# Mutating a minibinder against an HxlR family regulator

This site posed a mixed chemical problem: a binder had to cover greasy leucines and tryptophans while accommodating the charged side chains and exposed backbone beside them. The target was an HxlR family DNA-binding transcriptional regulator from Amycolatopsis, and the binder was a helical protein of 64 residues.

Target sequence: MRSTIDLLGRRWTLRIIWELSSSPAGFREMQRRCGNMSSSVLSSRLTELIGARLVAGDAGRYRLTPLGEELVRALQPLQEWNAKWEDELHA

Starting binder: MSRKERVEIIIKYVKEFLKENGIKPVSSRKIEIAINLAEKQAKEEGLSPPLKNTLILIKVLKMQ

Here is the predicted structure of the unmutated complex.
């Protein structure tokens, strides 16, 4: 079984998570939001995210679960850390 | 500032992050590989700088 870290690093995973954190979406809308990624890639990522309990699908729409929302919040300290190097790059 | 200088700054912060969080060190060479992979992926996926930088850390953590 692949780890959560492996899943987060896969193509389109972070983009999908962040798009769903803004609002739920159906399959075709997700493709449009993400610049029309292939259907096979989106289907695979959604399957993996649902299997990891980070995303739920209902009536053809996808959303973050409470666990997925917790993950987005848990990534905020990483974003705060890497903002420090952005500050030095622009100092 | 050259790309090489920017990469060196990012490596410094990544190493400090690993140290402060008790995570096993990763070599400068491996961190540079992670930076290159994350930049390529971020360009393909249209990731904002905060997400690209988060992806750098994720790729370094995967090298554990």
């Amino acid at each position: 079984m692949r780890s959560t870290i492996d899943l987060l690093g896969r193509r389109w995973t972070l983009r999908i998570i962040w798009e769903l954190s803004s609002s739920p979406a159906g399959f075709r809308e997700m493709q449009r939001r993400c610049g029309n990624m292939s259907s096979s890639v989106l289907s695979s990522r959604l399957t993996e995210l649902i299997g990891a309990r980070l995303v739920a699908g209902d009536a053809g729409r996808y959303r973050l679960t409470p666990l997925g929302e917790e993950l987005v919040r848990a990534l905020q300290p990483l974003q705060e850390w890497n903002a420090k190097w952005e500050d030095e790059l622009h100092a | 500032m050259s790309r090489k200088e920017r990469v060196e700054i990012i490596i410094k912060y990544v190493k400090e992050f690993l140290k402060e969080n008790g995570i096993k060190p990763v070599s400068s060479r491996k961190i540079e590989i992670a930076i290159n992979l994350a930049e390529k992926q971020a360009k393909e996926e249209g990731l904002s700088p905060p997400l690209k930088n988060t992806l750098i850390l994720i790729k370094v953590l995967k090298m554990q």

Every structure and outcome here came from computational prediction rather than laboratory measurement. Each step was made on the working design, the best binder so far, and only improvements were carried forward.

## Step 1: N to F at position 53, L to A at position 55

Binder N53 touched target N82 and hydrogen-bonded to W85 and E86, while binder L55 lay against target L14. In predicted binding, the working design held a large advantage over this variant. The phenylalanine reached target L78, W81 and W85 without those hydrogen bonds, and the alanine only grazed L14. Either added bulk or lost packing could have been responsible.

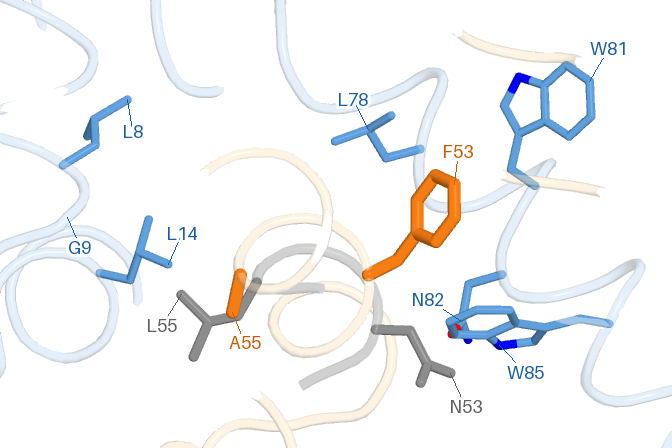
Mutations N53F and L55A near target L14, L78, W81 and W85, with old side chains gray, new ones orange and target residues blue. Each close-up shows one of several predicted models, with close polar atoms joined by dashes; only those that persist from model to model count as bonds in the text.

## Step 2: P to D at position 50

Binder P50 only brushed target Q79 and N82. Binding-wise, the variant was predicted to be essentially unchanged, and proline stayed. Aspartate made the same marginal contacts, so its charge probably had little to act on.

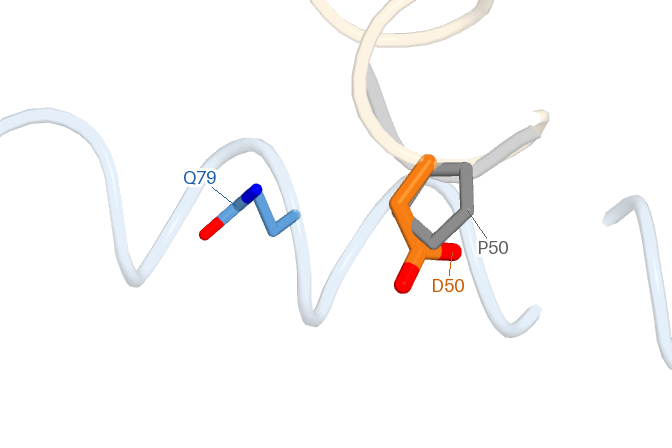
Mutation P50D beside target Q79.

## Step 3: Q to R at position 41, N to Q at position 53

Binder Q41 hydrogen-bonded to the target backbone at G9 and R10, and binder N53 to target W85 and E86. Once both mutations were in, computed affinity was lower. Arginine kept the backbone bonds and added contact with target R11, while glutamine lost the bond to W85. Binder K59 also released target G9, and either loss may have mattered.

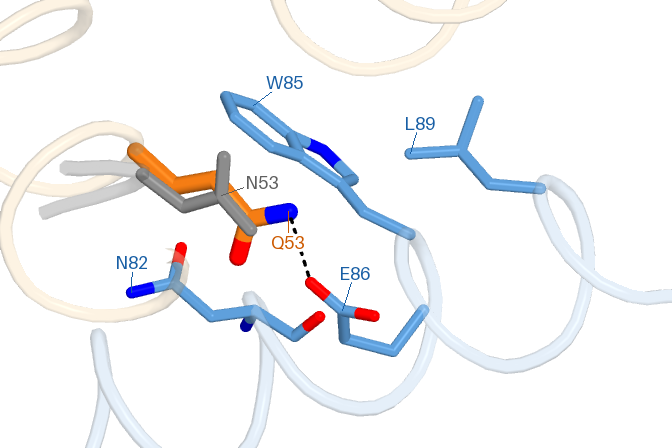
Mutation N53Q among target N82, W85, E86 and L89.

## Step 4: L to E at position 51

Binder L51 rested on target W18. The mutation weakened predicted affinity. Glutamate still met that ring, but a carboxylate is costly to strip of water and probably suited the spot less well.

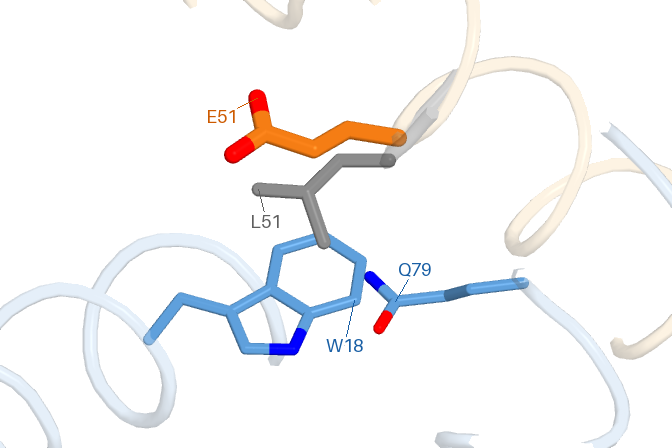
Mutation L51E with target W18 and Q79.

## Step 5: N to A at position 53, K to Q at position 62

Binder N53 bonded to target W85 and E86, and binder K62 touched target I5 and D6. With these mutations, the binder was expected to bind more avidly, and both entered the working design. Alanine gave up the hydrogen bonds but stayed against target N82 and W85, while glutamine gained a bond to the backbone of target I5. An easier fit, the new bond or both may have helped.

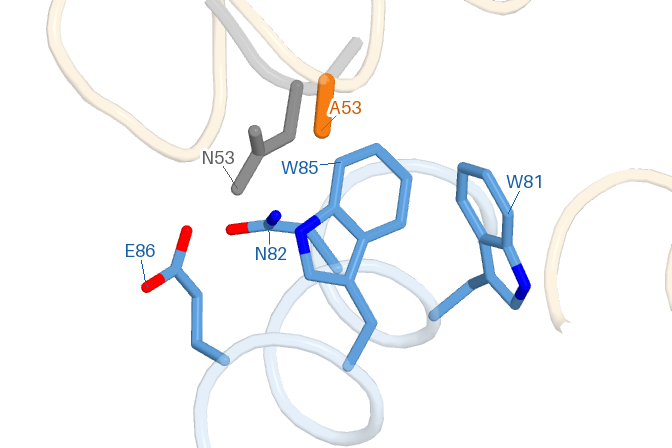
Mutation N53A among target W81, N82, W85 and E86.

## Step 6: I to Y at position 9, K to H at position 59

Binder I9 contacted target E88 and L89, and binder K59 bonded to the backbone of target G9. The modelled binding advantage went to the working design. Tyrosine added a hydrogen bond to target E88, but binder K12 lost its salt bridge there, and histidine touched target G9 without bonding. The trade was apparently unfavorable.

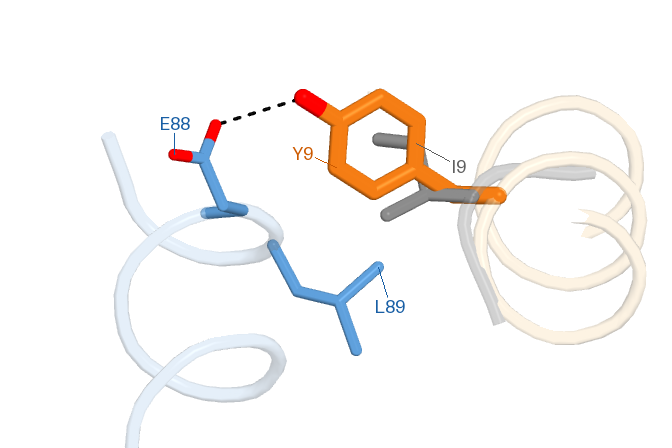
Mutation I9Y beside target E88 and L89.

## Step 7: E to Q at position 45, L to K at position 57

Binder E45 engaged target R11, W12 and R15, while binder L57 covered target L78 and W81. Predicted binding was severely impaired. Glutamine preserved the contacts but removed a negative charge near the arginines. Lysine bonded to target N82 and the L78 backbone, yet brought charge into a greasy patch. Either change in charge could have outweighed the new bonds.

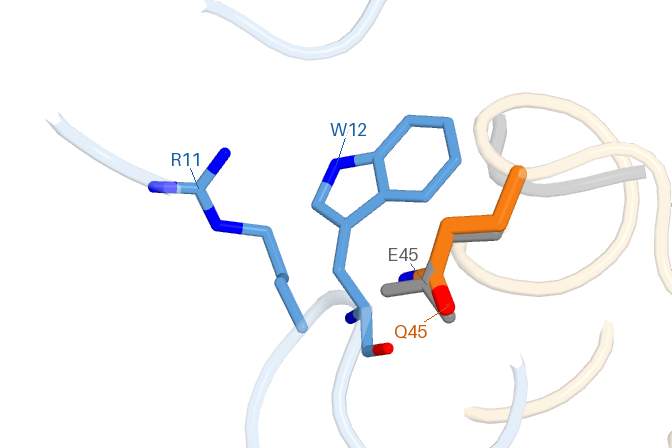
Mutation E45Q with target R11 and W12.

## Step 8: K to R at position 12, Y to H at position 13

Binder K12 formed a salt bridge with target E88. Binder Y13 bonded to the same glutamate and lay across target W81, K84 and W85. With both mutations in place, computed affinity was higher, and they were kept. Arginine retained the bridge, and histidine retained the hydrogen bond and the contact with target W85. With no new partners, the contacts did not explain the gain.

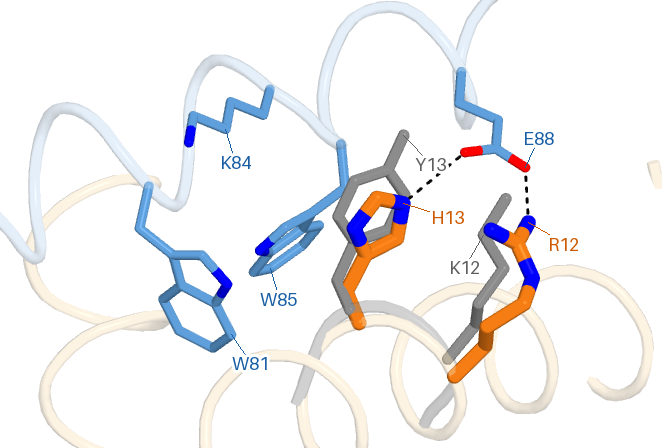
Mutations K12R and Y13H near target W81, K84, W85 and E88.

## Step 9: L to I at position 51

Binder L51 still sat on target W18. Swapping it for its isomer reduced predicted affinity. Isoleucine touched target L14 as well as W18, so lost contact was not the explanation. Its branching next to the backbone may have suited the helix less well.

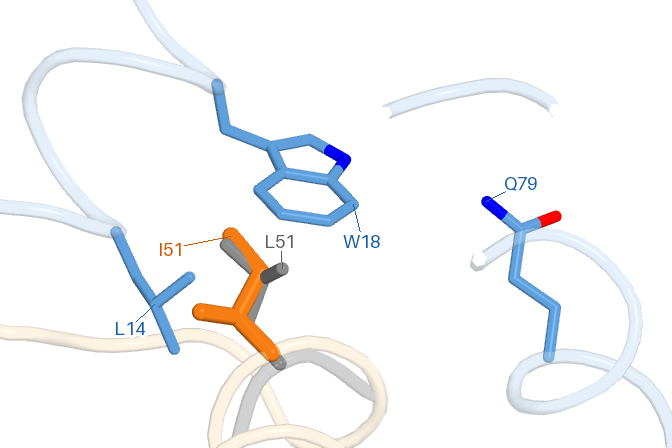
Mutation L51I among target L14, W18 and Q79.

## Step 10: L to M at position 51, A to K at position 53

Binder L51 met target W18, and binder A53 nestled against target W81, N82 and W85. The variant was expected to bind far less avidly. Methionine stayed on target W18, while lysine formed a salt bridge with E86 but left W81. Holding these flexible side chains in place may have cost more than the bridge returned.

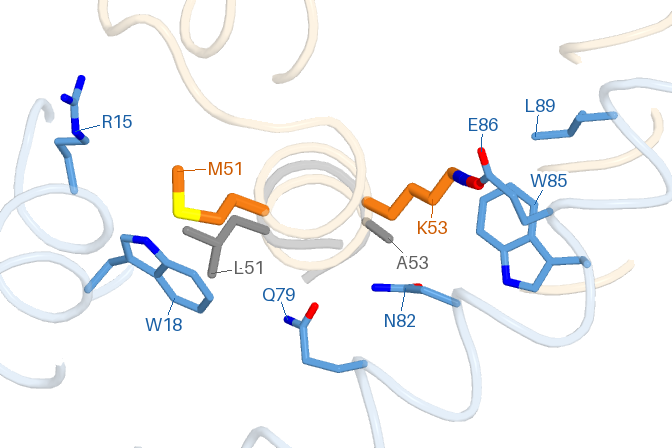
Mutations L51M and A53K near target W18, N82, W85 and E86.

## Step 11: I to F at position 10, I to A at position 58

Binder I10 leaned on target W85, and binder I58 on target L8 and L14. Predicted binding favored the working design by a wide margin. Phenylalanine added contact with target L89, whereas alanine scarcely reached I5, L8 and G9. A gap in the hydrophobic packing was a plausible cause, although neither mutation was tested alone.

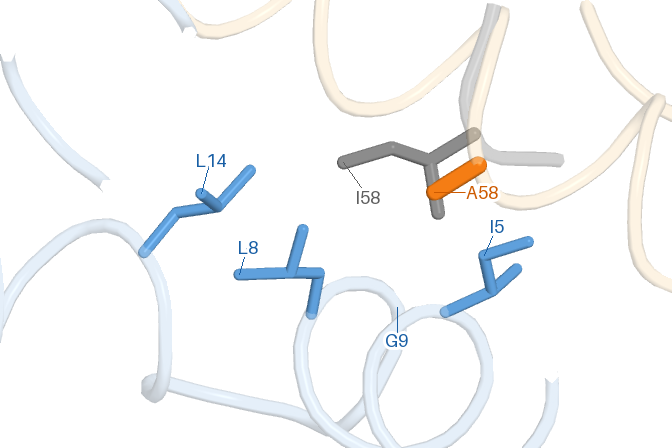
Mutation I58A among target I5, L8, G9 and L14.

## Step 12: L to A at position 51, L to F at position 61

Binder L51 and L61 touched target W18 and I5, respectively. Binding-wise, the variant was modelled as impaired. Both replacements kept their partners, but alanine may have covered the tryptophan less fully, or phenylalanine may have fitted awkwardly.

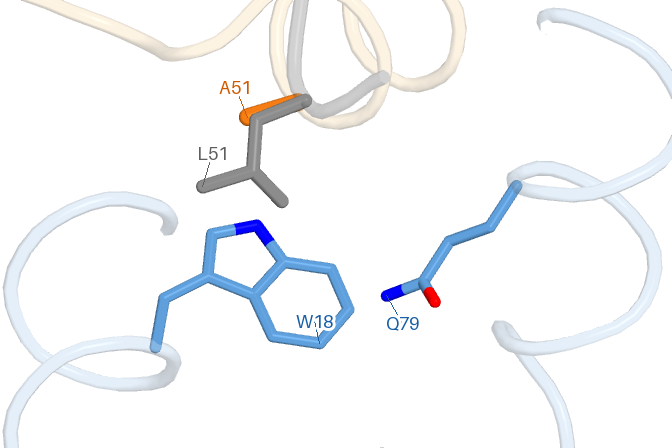
Mutation L51A with target W18 and Q79.

## Step 13: P to D at position 50, A to N at position 53

Binder P50 now rested against target Q79, and binder A53 against target W81, N82 and W85. Once these mutations were in, predicted affinity fell. Aspartate made only glancing contact, while asparagine regained its bonds to target W85 and E86 but lost W81. Because aspartate had been neutral earlier, asparagine was the likelier cause.

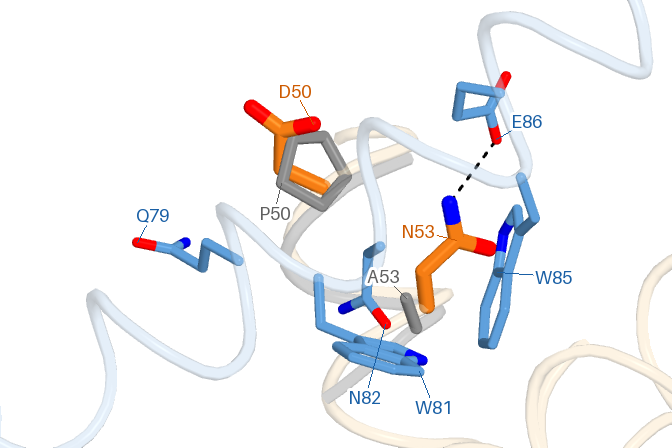
Mutations P50D and A53N near target Q79, W81, N82, W85 and E86.

## Step 14: E to I at position 44

Binder E44 formed a salt bridge with target R11. The mutation left computed affinity about as it was, and glutamate stayed. Isoleucine merely skimmed target W12 and N36, suggesting that the bridge had contributed little.

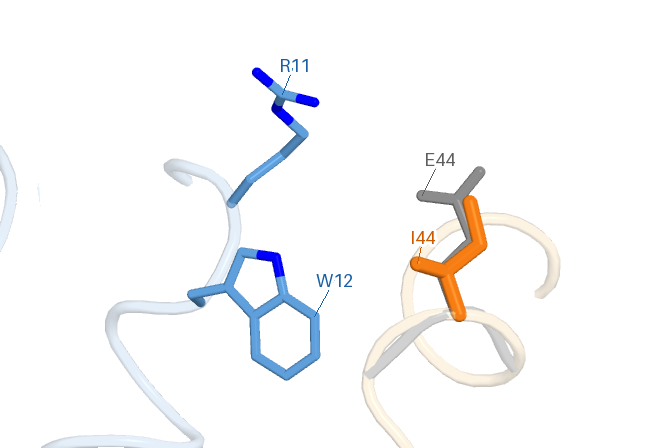
Mutation E44I beside target R11 and W12.

## Step 15: V to I at position 14, A to V at position 53

Binder V14 and A53 both touched target W81, with the alanine also meeting target N82 and W85. With these mutations, the binder was predicted to bind less avidly. The partners were unchanged, so the larger side chains may simply have crowded them.

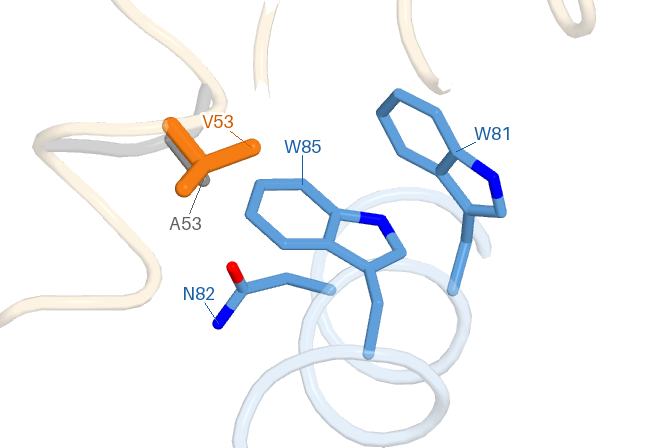
Mutation A53V among target W81, N82 and W85.

## Step 16: P to G at position 50

Binder P50 lay against target Q79. The advantage in predicted binding went to the variant, which became the working design. The backbones of binder G50 and L51 both hydrogen-bonded to target Q79. Since aspartate had not helped, glycine's small size or flexibility probably mattered beyond the removal of proline.

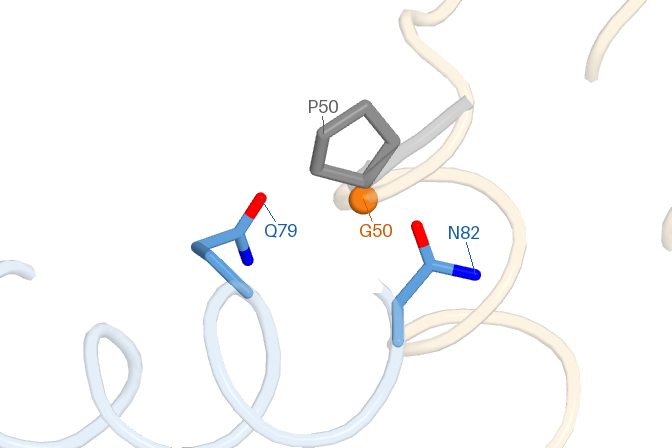
Mutation P50G with target Q79 and N82.

## The resulting design

The best design came from step 16 and carried K12R, Y13H, P50G, N53A and K62Q. It was predicted to bind far better than the starting binder, and its interface was modelled with confidence.

Final binder: MSRKERVEIIIRHVKEFLKENGIKPVSSRKIEIAINLAEKQAKEEGLSPGLKATLILIKVLQMQ

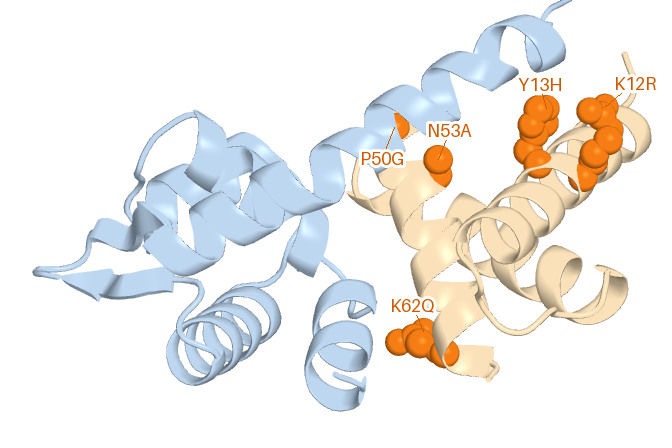
The whole final complex, with the target pale blue, the binder pale orange and side chains that differ from the start as orange spheres.

## What this target wanted

The predictions favored a hydrophobic face in which binder L51 met target W18, binder L55 and I58 met target L14, and binder L57 met target L78 and W81. Leucine at 51 had the most direct support, since even isoleucine fared worse. Binder I9, I10, V14 and F17 extended the packing along the target helix from L78 to L89.

Small residues were favored near target Q79 to W85: glycine at binder position 50 and alanine at 53, although 53 was never mutated alone. Polar contacts completed the interface, with binder R12 and H13 holding target E88, and binder Q41, E45, K59 and Q62 bonding to the target backbone.

Largely on the evidence of paired mutations, the predictions argued against enlarging binder position 53, trimming 55 or 58 to alanine, and adding charge at 57 or removing it at 45. An extra hydrogen bond or salt bridge was no guarantee of better predicted binding.